# Replacements in a minibinder against a RusA family endodeoxyribonuclease

The starting design was an 85-residue minibinder whose fourth strand lay along a strand of its target, a RusA family crossover junction endodeoxyribonuclease from an unclassified Mesorhizobium.

Target sequence: MSRWGVHYPKYYTAWKKQAEADLRKQVTTQYTGRVSVCIECTEAPPASDSKRRREERLESGWPRGDVDNLAKAILDAMTAAGVWLDDAQVVELTCRKRYGDACCTTVRVARL

Starting design: MKKYRLIIYIEAKSEEDLKKLLKIYKEKLSKISGATWKESKKKGNILFTLYQSEESIKKLIKEFEKIAAKIGAKARGFILLLEEQ

Binder residues 77 to 83 paired through backbone hydrogen bonds with target residues 103 to 109. The binder's second helix lay alongside this segment, while its other strands faced the target helix bearing Trp15, Gln18, Asp22 and Gln26. All structures and binding outcomes were computed, and none was measured. Each round made replacements in the parent sequence, the best binder so far, and was judged against it.

## Arginine 5 to glutamine, tyrosine 9 to phenylalanine, phenylalanine 78 to aspartate

Binder Arg5 hydrogen-bonded to the target's Gln26 backbone, binder Tyr9 touched target Trp15, and binder Phe78 lay against target Trp15, Thr105 and Val107. The variant was far less likely to bind, by the model, and could not be placed reliably. A charge in place of the hydrophobic ring at 78 was a plausible cause, though not an isolated one.

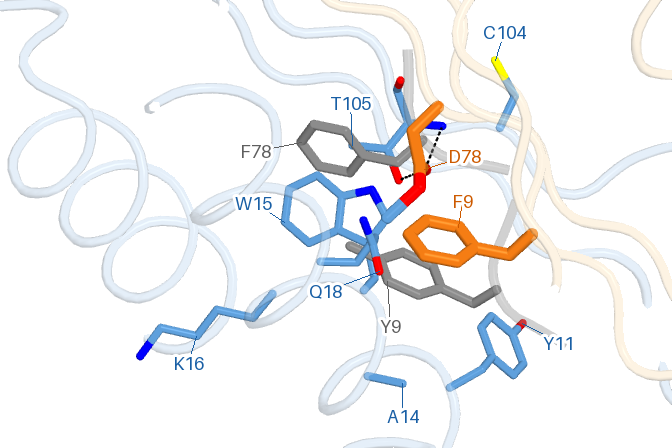
Phenylalanine 78 to aspartate and tyrosine 9 to phenylalanine (old side chains gray, new orange), with target Trp15 and Thr105 (blue). The close-ups each come from a single predicted structure, whose polar contacts are dashed; the description keeps to bonds found in a majority of the models.

## Leucine 47 to glutamine, glutamate 65 to glutamine

Binder Leu47 touched target Asp22 and Gln26, while binder Glu65 met target Ala102 and Cys103. The pair was predicted to be harmless but no improvement, so the parent sequence stayed. Binder Gln47 still reached target Asp22, and position 65 kept its contacts, suggesting that its charge was dispensable.

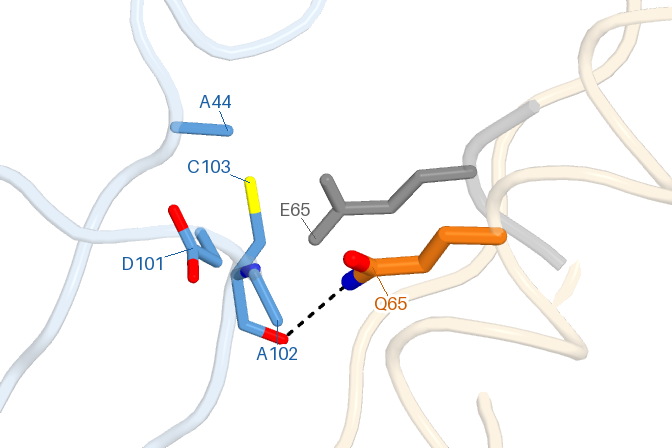
Glutamate 65 to glutamine, with target Ala102 and Cys103.

## Asparagine 45 to tyrosine

Asn45, on the binder's third strand, rested against target Gln18. Predicted affinity increased greatly, and the variant became the parent sequence. The tyrosine contacted target Lys10 and Ala14, and binder Arg5 gained a salt bridge to target Asp22. The larger ring probably covered the target helix better than a short amide could.

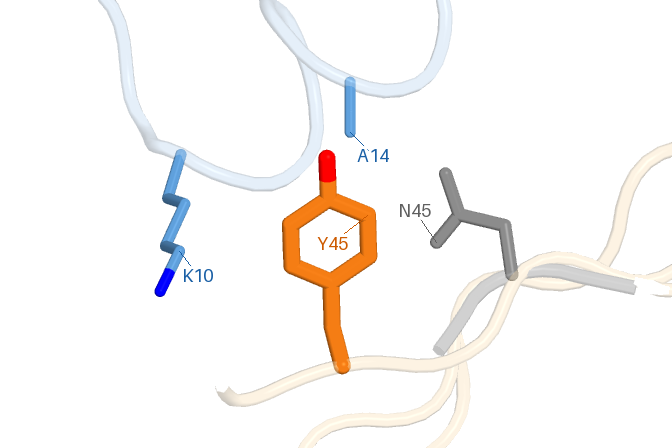
Asparagine 45 to tyrosine, with target Lys10 and Ala14 and the old binder superimposed on the new pose.

## Threonine 49 to isoleucine, glutamate 65 to glutamine

Binder Thr49 grazed target Gln18 and Asp22, and binder Glu65 still met target Ala102 and Cys103. This variant, a poorer predicted binder, was dropped. The isoleucine leaned on target Gln18, while the glutamine kept its hydrogen bond to target Cys103 but lost the packing there. Since glutamine had been tolerated before, isoleucine may have suited this pose poorly.

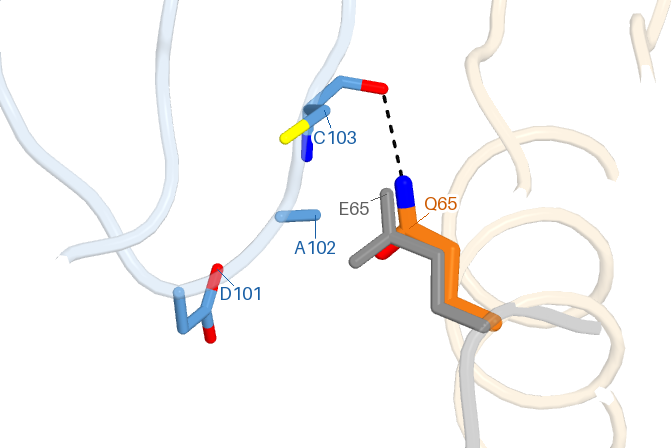
Glutamate 65 to glutamine, with target Asp101, Ala102 and Cys103.

## Leucine 47 to tyrosine, lysine 62 to histidine

Binder Leu47 sat against target Ala14 and Gln18, and binder Lys62 formed a salt bridge with target Asp101. The replacements were predicted to diminish binding sharply and were rejected. No dependable pose emerged. Crowding by the ring or loss of the charge pair could have been responsible.

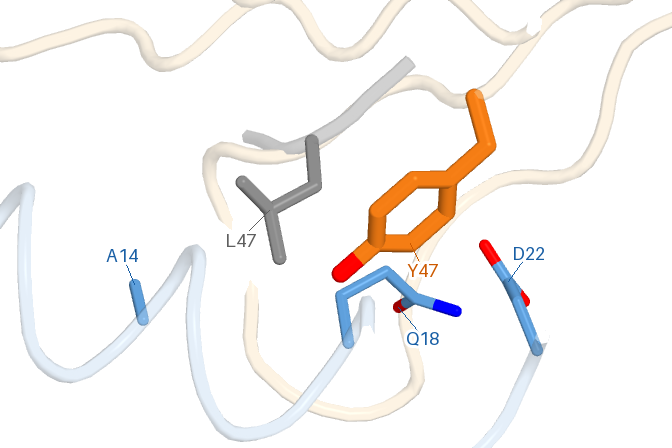
Leucine 47 to tyrosine, superimposed on the earlier pose, with target Ala14, Gln18 and Asp22.

## Serine 14 to asparagine, glycine 77 to alanine

Ser14, in a binder loop, had no lasting target contact, whereas binder Gly77 paired its backbone with target Cys103 and Thr105. Predicted affinity decreased steeply, and the parent sequence stood. The asparagine stayed off the interface. The alanine kept the pairing and touched target Cys104, while binder Glu83 lost a salt bridge to target Arg108. The added methyl probably crowded the closely paired strands.

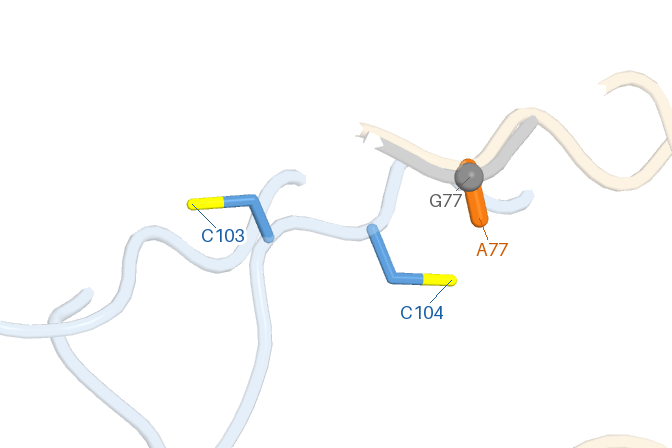
Glycine 77 to alanine, with target Cys103 and Cys104.

## Tyrosine 9 to methionine, glutamate 54 to methionine

Binder Tyr9 covered target Lys10, Tyr11 and Ala14, and binder Glu54 brushed target Arg108. The pair was predicted to be very harmful and was discarded. In a shifted pose, binder Met9 reached only target Tyr11, and binder Met54 had no stable partner. A flexible chain may have supported the target helix less well than a ring.

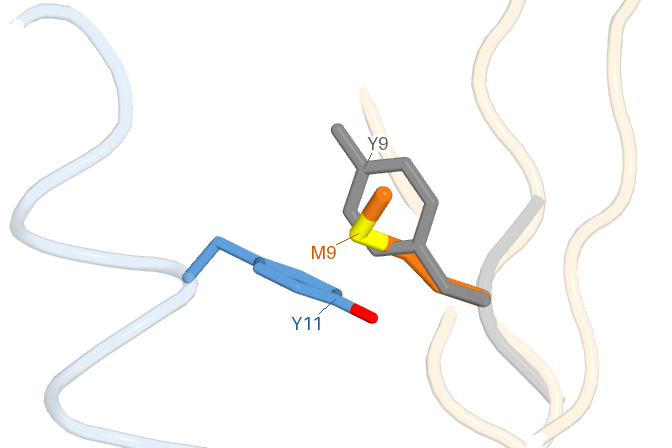
Tyrosine 9 to methionine, with target Tyr11 and the old binder superimposed on the new pose.

## Tyrosine 9 to phenylalanine, threonine 49 to isoleucine

Binder Tyr9 again began against target Lys10, Tyr11 and Ala14, with binder Thr49 skimming target Gln18 and Asp22. These replacements were predicted to boost binding and entered the parent sequence. The pose shifted, bringing the phenylalanine onto target Ala14 and Trp15 and the isoleucine onto target Gln26. Both had appeared in poorer variants, so their value probably depended on the accompanying residues and the new seating.

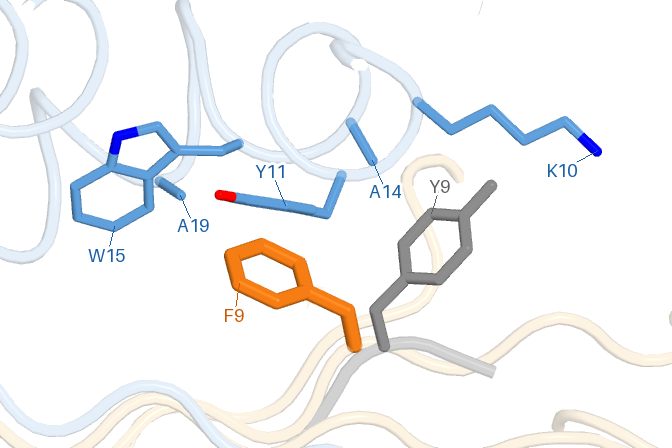
Tyrosine 9 to phenylalanine, with target Tyr11, Ala14 and Trp15.

## Isoleucine 61 to valine, glutamate 65 to glutamine

From the binder's second helix, Ile61 touched target Cys104 and Glu65 touched target Ala102 and Cys103. Predicted affinity was essentially unchanged, and neither replacement was kept. The same contacts persisted, suggesting that neither the extra carbon nor the charge mattered much.

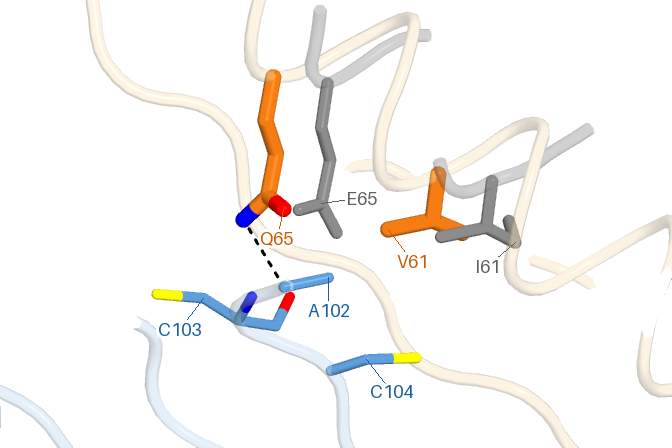
Glutamate 65 to glutamine and isoleucine 61 to valine, with target Ala102, Cys103 and Cys104.

## Isoleucine 46 to valine, isoleucine 49 to serine, leucine 81 to aspartate

Binder Ile46 lay off the interface, binder Ile49 touched target Gln26, and binder Leu81 rested on target Arg108 within the strand pairing. The result was a much poorer predicted binder and was set aside. Although the serine hydrogen-bonded to target Gln26 and the aspartate formed a salt bridge with target Arg108, binder Leu82 lost target Tyr31. The polar contacts perhaps failed to offset lost hydrophobic surface and aspartate's poor fit to strands.

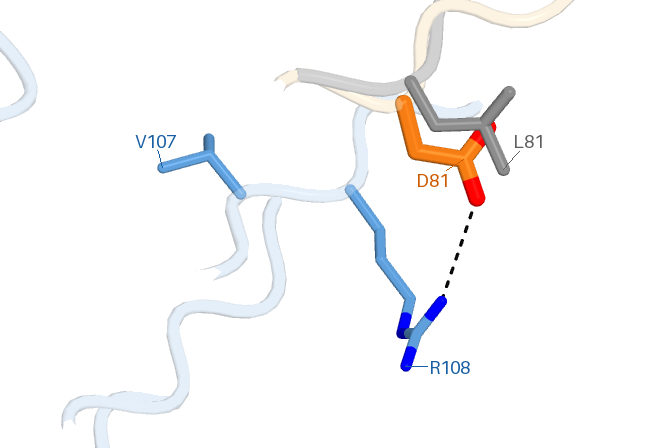
Leucine 81 to aspartate, with target Val107 and Arg108.

## Phenylalanine 48 to alanine, isoleucine 61 to valine, glutamate 65 to serine

Binder Phe48 had no regular target partner, while binder Ile61 and Glu65 lay along target residues 102 to 104. By the model, this variant was more likely to bind, and it became the parent sequence. The valine still touched target Cys104, the serine scarcely reached target Ala102, and binder Lys38 gained a salt bridge to target Asp22. The alanine remained out of contact, and the contacts did not reveal which replacement helped.

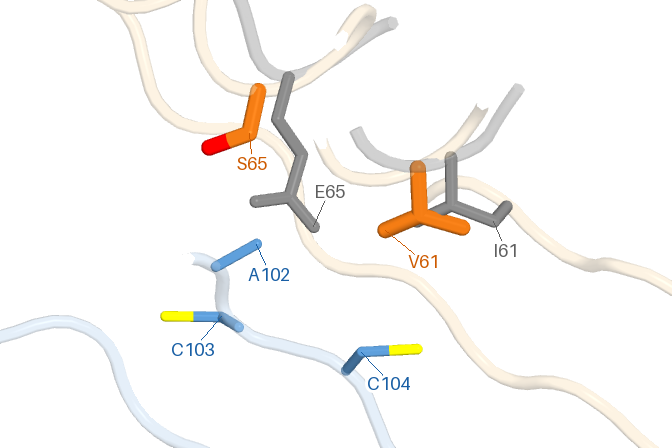
Glutamate 65 to serine and isoleucine 61 to valine, with target Ala102, Cys103 and Cys104.

## Isoleucine 49 to alanine, lysine 58 to glutamate, arginine 76 to isoleucine

Binder Ile49 touched target Gln26, and binder Lys58 and Arg76 formed salt bridges with target Glu40 and Glu43, respectively. A large decrease in predicted affinity ruled the variant out. The pose moved and the alanine lost contact, while the glutamate paired with target Arg108 and the new isoleucine met target Cys104. Giving up the positive charges facing the target's glutamates probably contributed.

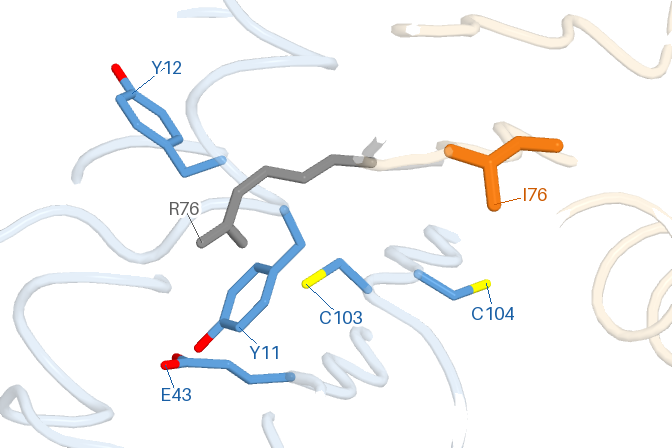
Arginine 76 to isoleucine, with target Glu43, Cys103 and Cys104.

## Leucine 81 to methionine

Binder Leu81 paired with target Val107 and Val109 and lay against target Arg108. Methionine was predicted to be harmless but offered no gain and was not adopted. It reproduced those contacts, suggesting that another hydrophobic chain of similar size could serve.

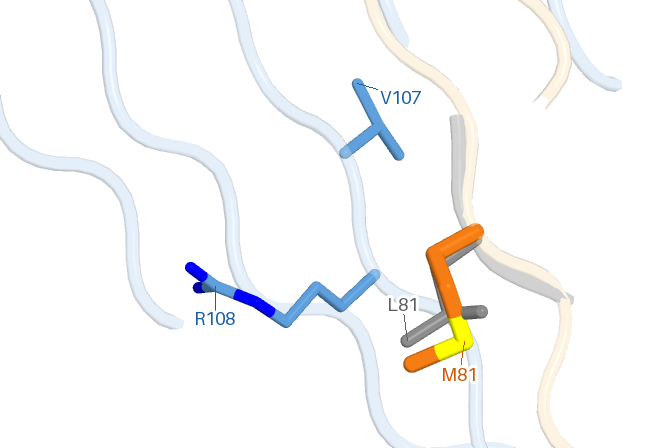
Leucine 81 to methionine, with target Val107 and Arg108.

## Arginine 76 to methionine, leucine 80 to tyrosine, glutamate 83 to methionine

Binder Arg76 bridged to target Glu43, binder Leu80 nestled against target Met78 and Val107, and binder Glu83 bonded through its backbone to target Tyr31 and Val109. Predicted to diminish binding severely, the set was rejected. Position 83 kept its bonds, but position 76 lost its salt bridge, and the tyrosine reached target Trp15 and Leu23. Either the missing charge or a bulky, polar-tipped ring among hydrophobic residues could explain the loss.

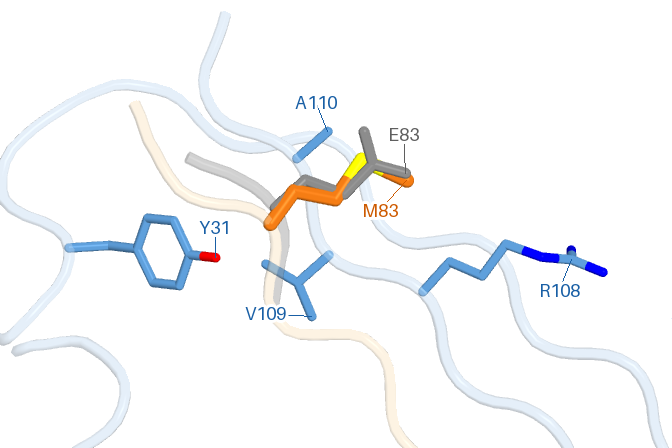
Glutamate 83 to methionine, with target Tyr31, Val109 and Ala110.

## Phenylalanine 9 to leucine, leucine 47 to tyrosine, glutamine 85 to asparagine

Binder Phe9 contacted target Tyr11, Trp15 and Ala19, binder Leu47 met target Asp22, and binder Gln85 grazed target Arg111. This round gave a poorer predicted binder, which was not kept. The new leucine touched target Ala14 and Trp15, and the tyrosine extended to target Gln26, which binder Arg5 released. Losing the ring at 9 or adding bulk at 47 may have disturbed the fit.

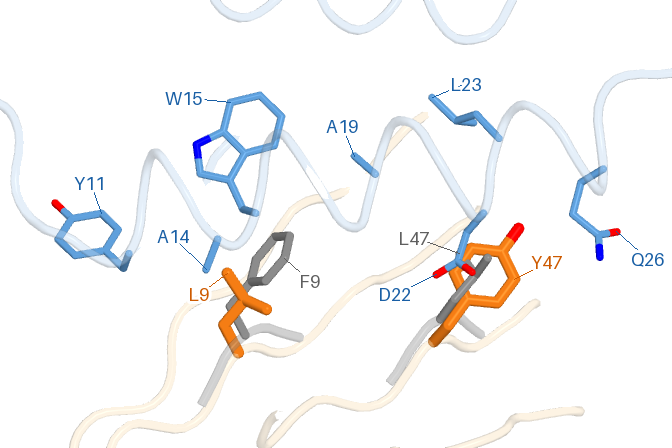
Phenylalanine 9 to leucine and leucine 47 to tyrosine, with target Trp15, Asp22 and Gln26.

## Threonine 36 to serine, lysine 43 to glycine, isoleucine 49 to threonine

Binder Thr36 made no consistent contact, while binder Lys43 and Ile49 touched target Gln18 and Gln26, respectively. Predicted affinity held level, leaving the parent sequence in place. The glycine lost contact and the new threonine only brushed target Gln26, so both interactions were apparently expendable in this background.

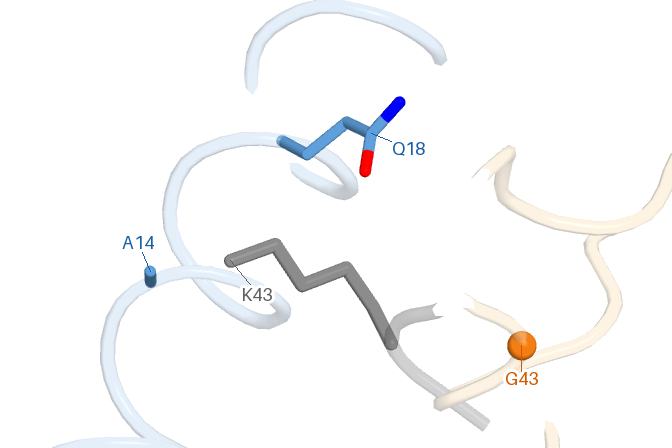
Lysine 43 to glycine, with target Ala14 and Gln18.

## Lysine 3 to leucine, glutamate 11 to arginine

Binder Lys3 lightly touched target Gln26, and binder Glu11 rested on target Tyr11. The variant was about as likely to bind, by the model, and was not carried forward. The leucine found no partner and the arginine met target Trp4. Tolerance of a charge reversal suggested a peripheral position.

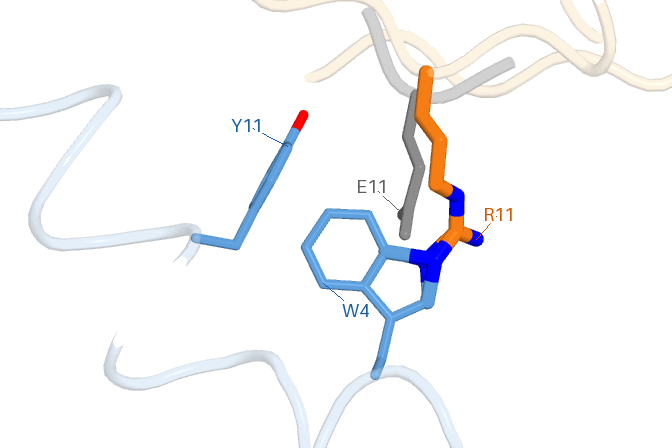
Glutamate 11 to arginine, with target Trp4 and Tyr11.

## Lysine 43 to glycine, isoleucine 49 to threonine, valine 61 to isoleucine

Binder Lys43, Ile49 and Val61 contacted target Gln18, Gln26 and Cys104, respectively. The combination was predicted to be neutral, and the parent sequence was retained. The glycine and threonine made only glancing contacts, while binder Ile61 still met target Cys104. Binder Leu47 gained target Gln26, perhaps compensating.

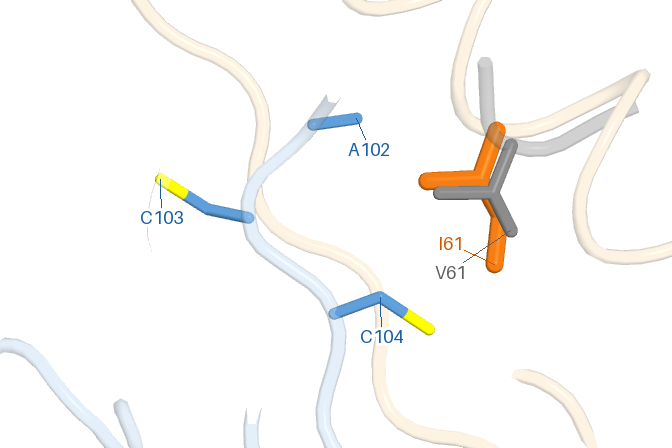
Valine 61 to isoleucine, with target Ala102, Cys103 and Cys104.

## The resulting design and what the predictions favored

The best design, a far better predicted binder than the start, carried Phe9, Tyr45, Ala48, Ile49, Val61 and Ser65 and had a confidently modelled interface.

Final sequence: MKKYRLIIFIEAKSEEDLKKLLKIYKEKLSKISGATWKESKKKGYILAILYQSEESIKKLVKEFSKIAAKIGAKARGFILLLEEQ

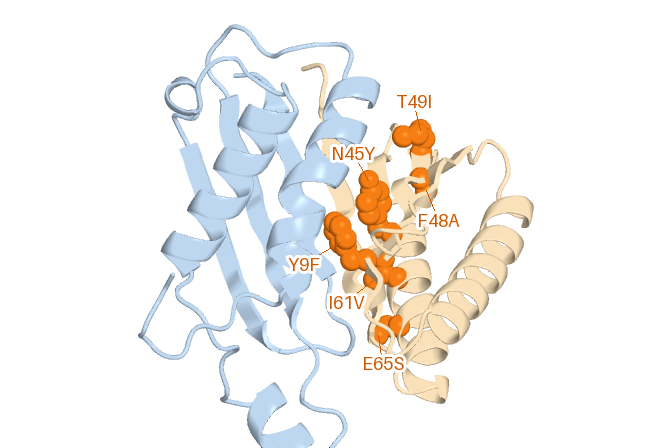
The final complex, with the target pale blue, the binder pale orange and side chains differing from the start as orange spheres.

The predictions favored a binder strand paired with target residues 103 to 109, with glycine at binder position 77 and hydrophobic side chains at 78 to 82. Leucine and methionine served alike at 81. Variants with alanine at 77, aspartate at 78 or 81, or tyrosine at 80 fared much worse, though each carried other replacements.

Against the target helix, the predictions favored aromatic binder residues at 45 and 9. Tyr45 was the only gain isolated by a single replacement, and it finally lay against target Gln18, Ala19 and Asp22. Variants with methionine or leucine at binder position 9, or tyrosine at 47, were disfavored, while the worth of isoleucine at 49 depended on context.

The predictions also favored keeping binder Lys58, Lys62 and Arg76 opposite target Glu40, Asp101 and Glu43, although none was tested alone. Binder positions 3, 11, 43, 61 and 65 allowed more freedom.